# Nanobody design against phosphoglucosamine mutase

The target is phosphoglucosamine mutase from Thermosulfurimonas dismutans.

Target sequence, possibly a single domain: MSVPQVLKNVKVKVKKPLDEIEGLSEKVRSIKEMLGDKGRILVRPSGTEPKYRVMVEGEDRGFIEELAEEVADFIKQRLC

Starting nanobody, numbered sequentially along the chain: EVQLVESGGGLVQAGGSLRLSCVASGITESLRFYAWYRQPPGNERDWVATIFGGYIRHADSVKGRFTVSRDNAKNTLYLQMNSLEPEDTATYYCWDLRRIIWGQGTLVTVSS

Predicted structure:
């Protein structure tokens, strides 16, 4: 009884604290609101590597794939 | 430079309808990643509805009463609001999800 999940690894040039990536907090908040109680999103920097992990869970596989890709692209545009 | 301008707000009696517009200037692509939010007086901004790619989502509080739509030829998003209630009173904002840009808002007041 598992909820569909999408995981993206995003390679970047320069790694920043999440709260220093302009606009990311607002984008993540908006996605949390769209998912409501039926899903979740988590964005984390990788340990020492210059990359981020984006995880989205939700009932609709197509929707969560698009959400994860949008966040991944957003991070690339800011940090590559 | 993308700018969002909302319009269509006003005073309406409970049970009535309004259609809000959001004109997105400076874009060259289809309107695919946009949302409506509202801020009731003295409260935080609440999510209302979103167009995200091929998906449309509405908050539970407005589902069945509000419909979001778009006219790409006019670079305009619409929020059709039916069966309005006093608790729908708020400033309504358009939000570009990809560029993280807000409009200035349009006030909707629903009287009982």
């Amino acid at each position: 009884m598992s909820v569909p999940q999408v995981l993206k690894n995003v390679k970047v040039k320069v790694k920043k604290p999440l709260d220093e990536i302009e606009g990311l907090s607002e984008k993540v908040r908006s996605i949390k609101e769209m998912l409501g109680d039926k899903g979740r999103i988590l964005v984390r920097p990788s340990g020492t590597e210059p990359k981020y992990r984006v995880m989205v869970e939700g009932e609709d596989r197509g929707f969560i794939e698009e959400l994860a890709e949008e966040v991944a692209d957003f991070i690339k545009q800011r940090l590559c | 430079e993308v700018q969002l301008v909302e319009s269509g707000g006003g005073l309406v009696q409970a049970g009535g309808s309004l259609r809000l517009s959001c004109v997105a200037s400076g874009i060259t692509e289809s309107l695919r990643f946009y949302a409506w939010y509202r801020q009731p007086p003295g409260n935080e901004r609440d999510w209302v509805a979103t167009i995200f790619g091929g998906y449309i989502r509405h908050a539970d509080s407005v589902k069945g009463r509000f419909t979001v739509s778009r006219d790409n030829a006019k670079n305009t998003l619409y929020l059709q609001m039916n069966s309005l209630e006093p608790e729908d009173t708020a400033t309504y904002y358009c939000w570009d999800l990809r560029r993280i840009i807000w409009g200035q808002g349009t006030l909707v007041t629903v009287s009982s």

All structures and changes in binding described here come from computation, and none has been checked by experiment.

## CDR2 and the target helix around Glu66

Trial 1 makes the replacement Gly53Ser in the binder's CDR2, where the glycine only grazes target Glu66. The variant comes out ahead in the prediction and becomes the running best. Ser53 forms a hydrogen bond to Glu66, while binder Arg98 stops lying against target Glu70. The gain probably comes from the hydroxyl, which offers the carboxylate a donor while adding little bulk.

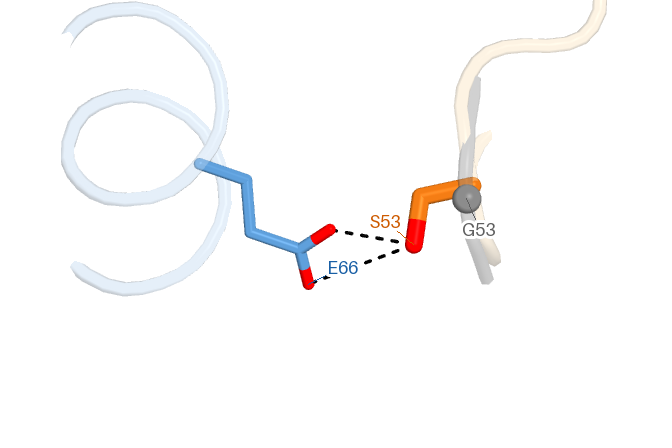
Gly53Ser beside target Glu66, with the old side chain gray, the new one orange and target residues blue. Here and below, any dashes link polar atoms that lie close in one sampled model; only those that persist from model to model count as bonds in the text.

Trial 2 combines Glu29Asp in CDR1 with Tyr55His in CDR2. Binder Glu29 has no lasting contact, while Tyr55 rests on target Gly62 and Phe63 and hydrogen-bonds to the Phe63 backbone. The prediction comes out about level, so the running best stays. Asp29 is also out of contact, and His55 keeps only the Phe63 packing. A new salt bridge from binder Arg32 to target Glu66 may offset what the tyrosine provided.

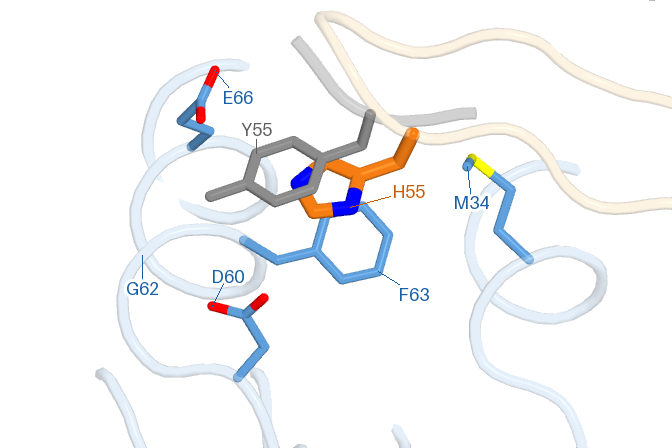
Tyr55His near target Gly62, Phe63 and Glu66.

Trial 3 changes CDR2 with Thr50Asp, Phe52Lys and Ser53Glu. Thr50 touches target Met34, Phe52 spreads over Met34, Phe63, Glu66, Leu67 and Glu70, and Ser53 bonds to Glu66. This variant falls far behind in the prediction. The nanobody sits differently, with Asp50 out of contact, Lys52 in a salt bridge with target Glu33, and Glu53 just brushing Phe63. Charged groups likely suit the greasy Met34, Phe63 and Leu67 patch poorly, and Glu53 could be repelled by Glu66.

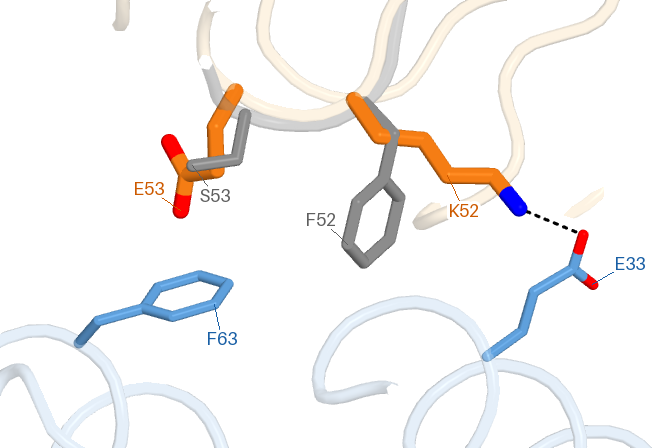
Phe52Lys and Ser53Glu with target Glu33 and Phe63, the old binder superimposed on the new pose.

Trial 4 brings together Arg32Lys in CDR1, Tyr55His, and Ile100Pro in CDR3. Arg32 hardly reaches target Glu66, Tyr55 lies on Gly62 and Phe63, and Ile100 covers Gly23, Glu26, Lys27 and Phe74. In the prediction, the combination comes out behind. Lys32 gains a salt bridge to Glu70, but His55 retains only Phe63 and Pro100 only Gly23. Since Tyr55His was tolerated in trial 2, the lost isoleucine packing is a plausible cause, though it is not isolated.

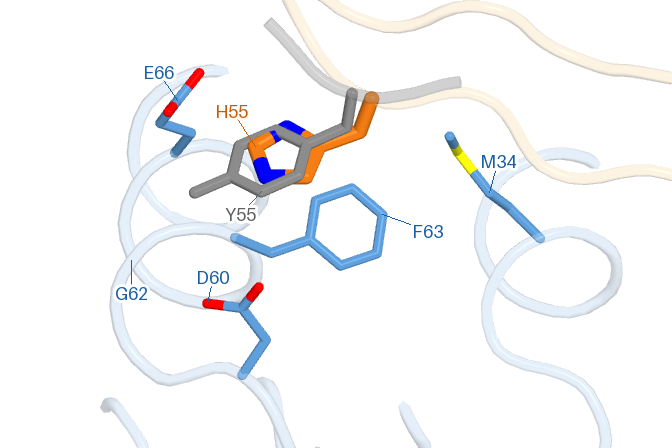
Tyr55His with target Gly62, Phe63 and Glu66 nearby.

Trial 5 tests Thr50Asn alone, at a threonine that leans on target Met34. It comes out behind in the prediction. Asn50 makes only glancing contact with Met34 and Phe63, and framework Tyr37 and Trp47 lose interactions with target Glu33, although other contacts form. Threonine's small, branched, partly nonpolar side chain seems to fit beside the methionine better than an amide does.

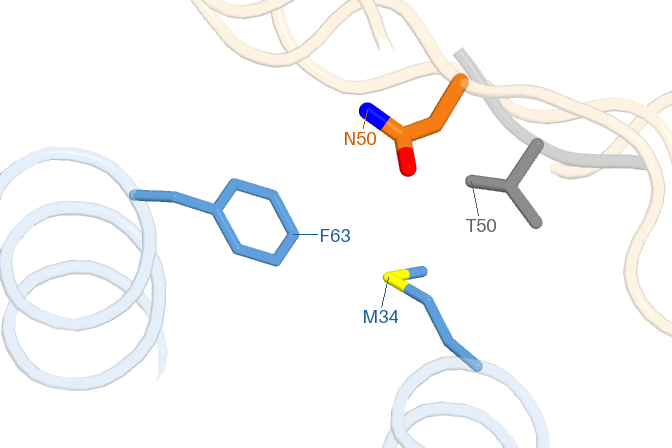
Thr50Asn next to target Met34 and Phe63.

## CDR3 and the target surface from Gly23 to Met34

Trial 6 introduces Arg57Gln in CDR2, with Trp95Asp and Leu97Glu in CDR3. Arg57 contacts target Met34 and Phe63 and bonds to the Met34 backbone. Trp95 lies on Glu26 and Ser30, and Leu97 touches Glu70 while its backbone bonds to Lys27. The prediction puts the variant behind. Gln57 is nearly out of reach and Asp95 has no lasting partner, while Glu97 keeps the backbone bond and adds a hydrogen bond to Ser30. Trading nonpolar surface for acids near target Glu26 and Glu70 probably costs more than the new contacts return.

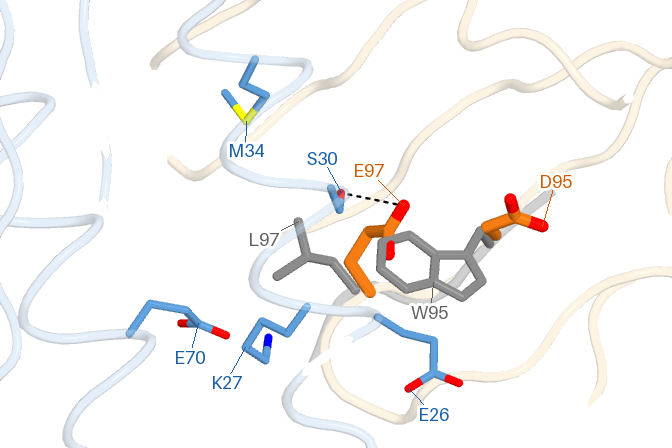
Leu97Glu and Trp95Asp facing target Glu26, Lys27, Ser30 and Glu70.

Trial 7 pairs Ser53Asn with Ile100Gly. The serine bonds to target Glu66, and the isoleucine covers Gly23, Glu26, Lys27 and Phe74. The pair comes out behind in the prediction. Asn53 preserves the Glu66 bond, whereas Gly100 has no side chain to reach the target. Lost packing at position 100 is therefore the likelier explanation.

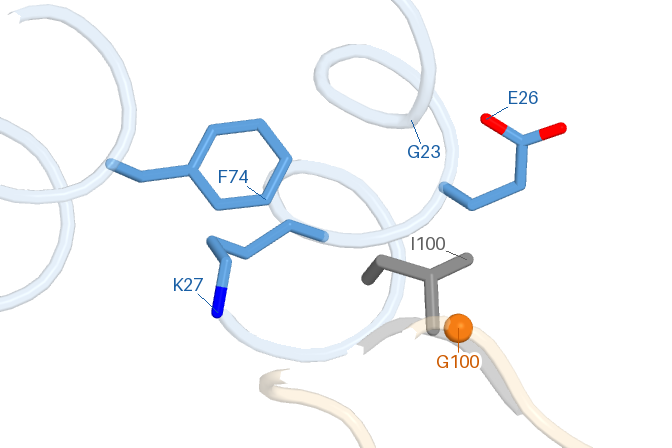
Ile100Gly by target Gly23, Glu26, Lys27 and Phe74.

## The loops around target Met34 and Phe63

Trial 8 alters CDR2 with Phe52Leu, Tyr55His and Arg57Tyr. Phe52 spans the target patch from Met34 to Glu70, Tyr55 contacts Gly62 and Phe63, and Arg57 contacts Met34 and Phe63. The variant comes out ahead in the prediction, and all these replacements enter the running best. Leu52 sits against Phe63, Glu66 and Leu67. His55 and Tyr57 both hydrogen-bond to Glu66, which Ser53 releases, and Tyr57 also rests on Phe63. Surrounding the carboxylate with donors while keeping Phe63 covered may explain the gain, but no replacement can be credited individually.

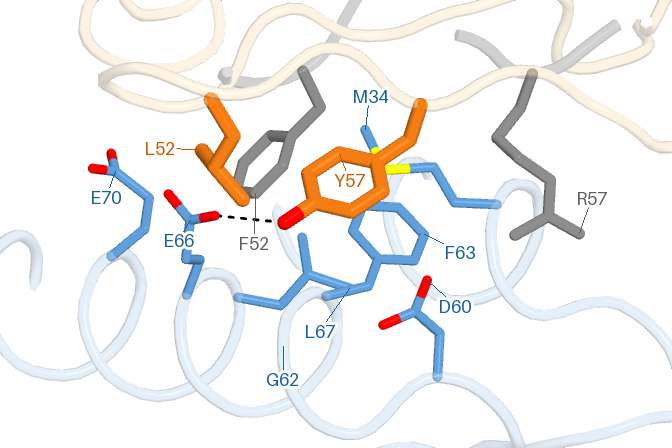
Phe52Leu and Arg57Tyr among target Met34, Phe63, Glu66 and Leu67.

Trial 9 makes Phe33His and Ala35Met in CDR1, along with Ile100His. Phe33 only skims target Glu70 and Ala35 only skims Met34, while Ile100 holds its patch around Lys27. The result is far behind in the prediction. No reliable placement of the nanobody emerges, so contacts cannot explain it. Crowding by the longer methionine and poorer packing by the histidines are both possibilities.

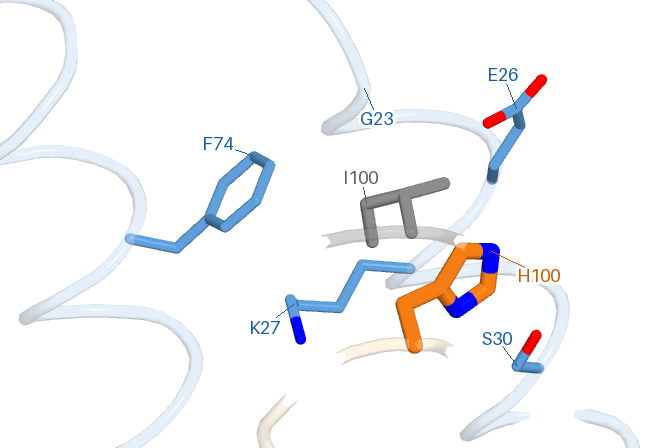
Ile100His near target Gly23, Glu26, Lys27 and Phe74.

Trial 10 couples Thr50Met with Trp95Glu. Thr50 touches target Met34, and Trp95 lies along Glu26 and Ser30, hydrogen-bonding to the serine. In the prediction this pair ends far behind. Its binding mode is too uncertain to interpret. Methionine may be too long for position 50, and Glu95 would exchange a broad ring for a negative charge near Glu26.

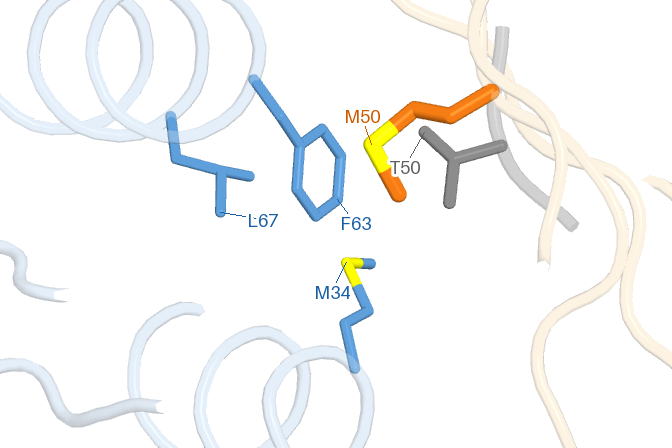
Thr50Met beside target Met34, Phe63 and Leu67.

Trial 11 consists of Tyr57Ser and Arg98Lys. Tyr57 rests on target Phe63 and bonds to Glu66, and Arg98 in CDR3 lies against Glu70. The variant comes out behind in the prediction. Ser57 still touches Phe63 and Lys98 still touches Glu70, but neither position 57 nor His55 now bonds to Glu66. Serine is probably too short to stand in for tyrosine, although the lysine may also contribute.

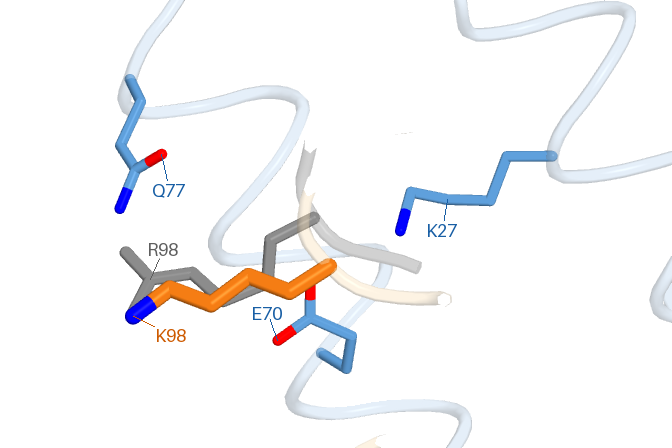
Arg98Lys with target Lys27, Glu70 and Gln77.

Trial 12 is the single replacement His58Tyr, at a CDR2 position with no persistent target contact. It comes out roughly even in the prediction and is not carried forward. Tyr58 also stays clear of the target, which likely explains why so little changes.

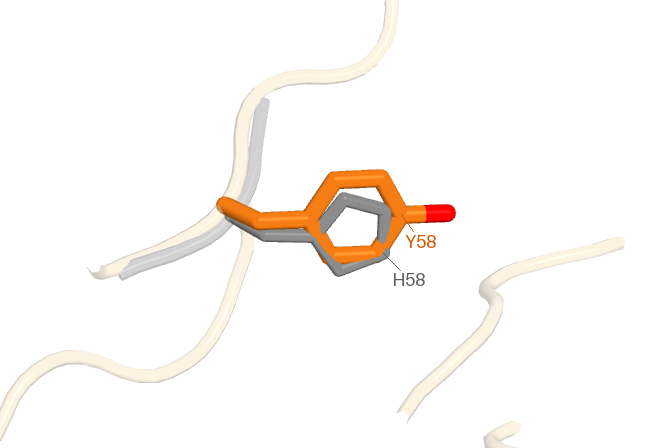
His58Tyr, with no target residue close enough to draw.

## The contacts with target Met34 and Lys27

Trial 13 joins Thr50Asp to Ile100Thr. Thr50 leans on target Met34, and Ile100 on Gly23, Glu26, Lys27 and Phe74. The prediction places this variant far behind. No trustworthy complex is obtained. Both replacements make a packing residue more polar, and a carboxylate beside Met34 may be especially costly, though Thr50Asp is not isolated here or in trial 3.

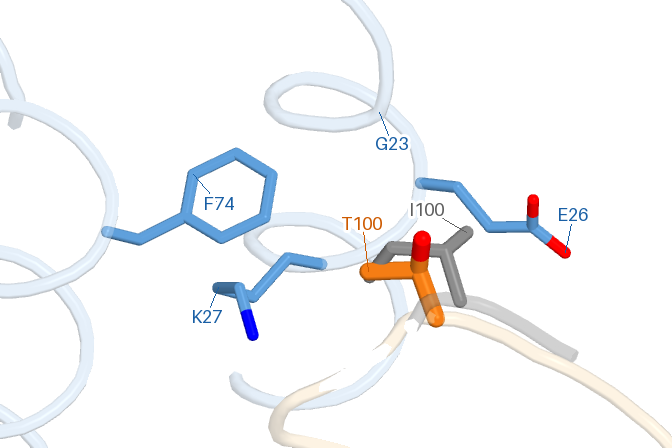
Ile100Thr near target Gly23, Glu26, Lys27 and Phe74.

Trial 14 applies Phe33Ile, Thr50Tyr and Ile100Arg. Phe33 is at the edge of target Glu70, Thr50 meets Met34, and Ile100 covers the patch around Lys27. The set comes out far behind in the prediction. The nanobody's position is uncertain, leaving no contacts to consult. Tyrosine could overfill the space at position 50, and arginine would put positive charge near target Lys27.

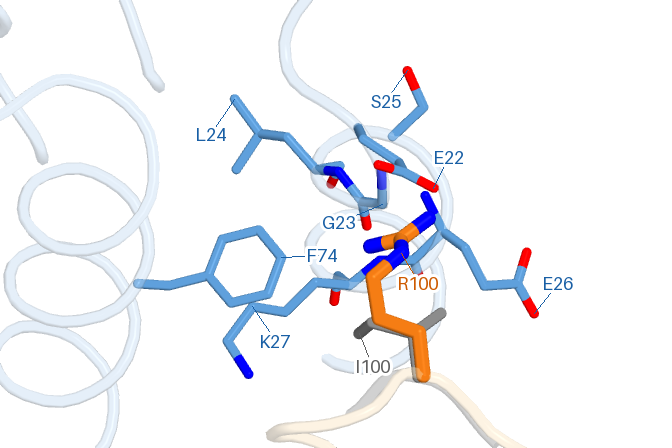
Ile100Arg near target Gly23, Glu26, Lys27 and Phe74, with the variant superimposed on the earlier design's pose.

## CDR1 and CDR3 around target Ile31 and Glu70

Trial 15 combines Arg32His with Leu97Phe. In the running best, Arg32 has no lasting contact, while Leu97 touches target Met34 and bonds through its backbone to Lys27. This pair comes out ahead in the prediction and joins the running best. His32 hydrogen-bonds to Glu70, and Phe97 keeps the backbone bond while settling against Lys27, Ile31 and Glu70. Binder Phe33 now covers Met34, Leu67 and Glu70, as Thr50 and Leu52 give up some packing. The phenyl rings appear to fill the space between the target's helices, but the share owed to His32 cannot be separated.

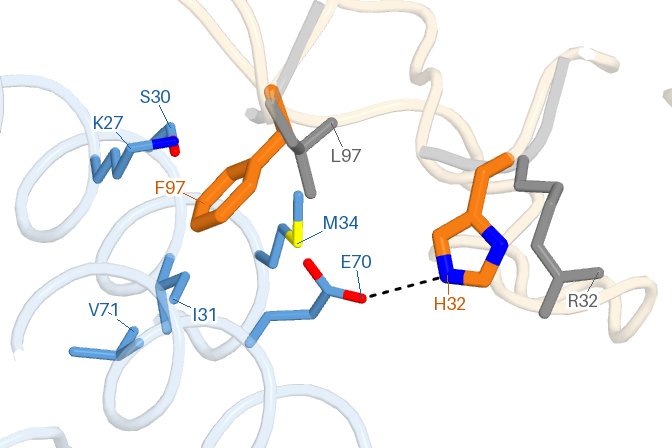
Leu97Phe and Arg32His with target Lys27, Ile31, Met34 and Glu70.

Trial 16 makes His32Phe, Phe33Ile and Ser53Gln. His32 bonds to target Glu70, Phe33 covers Met34, Leu67 and Glu70, and Ser53 is again bonded to Glu66. The variant lands far behind in the prediction. Phe32 is out of contact, Ile33 keeps only Glu70, and Gln53 scarcely reaches Glu66. Losing hydrogen bonds to both glutamates together with the aromatic packing probably accounts for the drop.

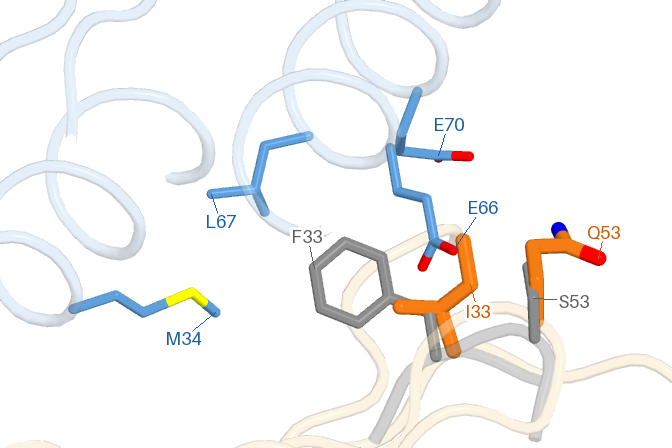
Phe33Ile and Ser53Gln facing target Met34, Glu66, Leu67 and Glu70.

Trial 17 tests Phe97Trp alone, where the phenylalanine lies against target Lys27, Ile31 and Glu70. It comes out far behind in the prediction. Trp97 keeps these contacts and the backbone bond, and also reaches Val71, while binder Ser53 loses its bond to Glu66. The contacts do little to explain so large a fall, though the bigger ring may strain the fit.

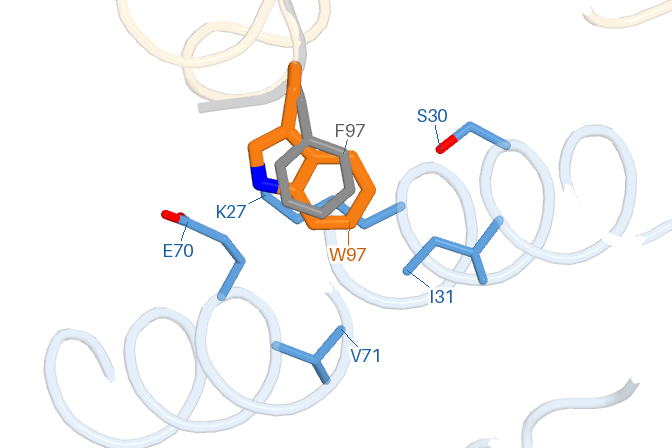
Phe97Trp among target Lys27, Ile31, Glu70 and Val71.

## What the target wants from a binder

The overall best is the design from trial 15, carrying Arg32His, Phe52Leu, Gly53Ser, Tyr55His, Arg57Tyr and Leu97Phe. It comes out far ahead of the start in the prediction, and its interface is modelled with confidence.

Final sequence: EVQLVESGGGLVQAGGSLRLSCVASGITESLHFYAWYRQPPGNERDWVATILSGHIYHADSVKGRFTVSRDNAKNTLYLQMNSLEPEDTATYYCWDFRRIIWGQGTLVTVSS

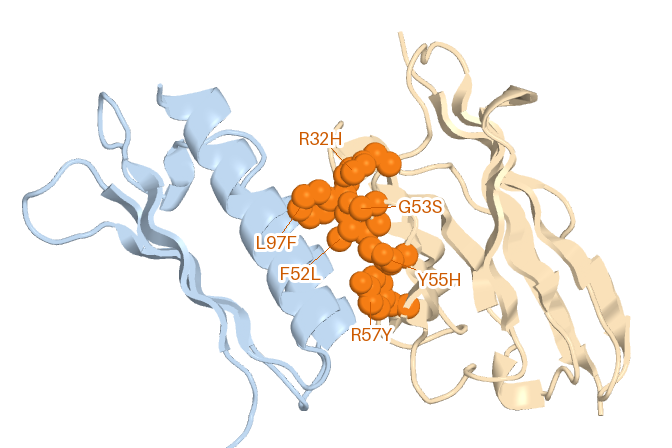
The whole final complex, with the target pale blue, the binder pale orange and side chains that differ from the start as orange spheres.

The predictions favor hydrogen-bond donors for the target's glutamates. Binder Ser53, His55 and Tyr57 meet Glu66, while His32 and the charged Arg98 meet Glu70. Of these, only Ser53 shows its benefit in isolation.

They also favor well-fitted nonpolar side chains along the target's helices: binder Phe33 over Met34 and Leu67, Phe97 against Lys27 and Ile31, and Trp95 along Glu26 and Ser30. Framework Tyr37 and Trp47 help cover target Met34, and the small Thr50 sits by Phe63. Ile100 covers target Gly23, Glu26 and Lys27, and every variant that changes it falls behind, though always with other replacements present.

The predictions argue against acids at binder positions 50 and 95, a polar amide at 50, a much shorter side chain at 57, and anything as bulky as tryptophan at 97. Positions 29 and 58, which make no lasting contact, appear tolerant of the replacements tried.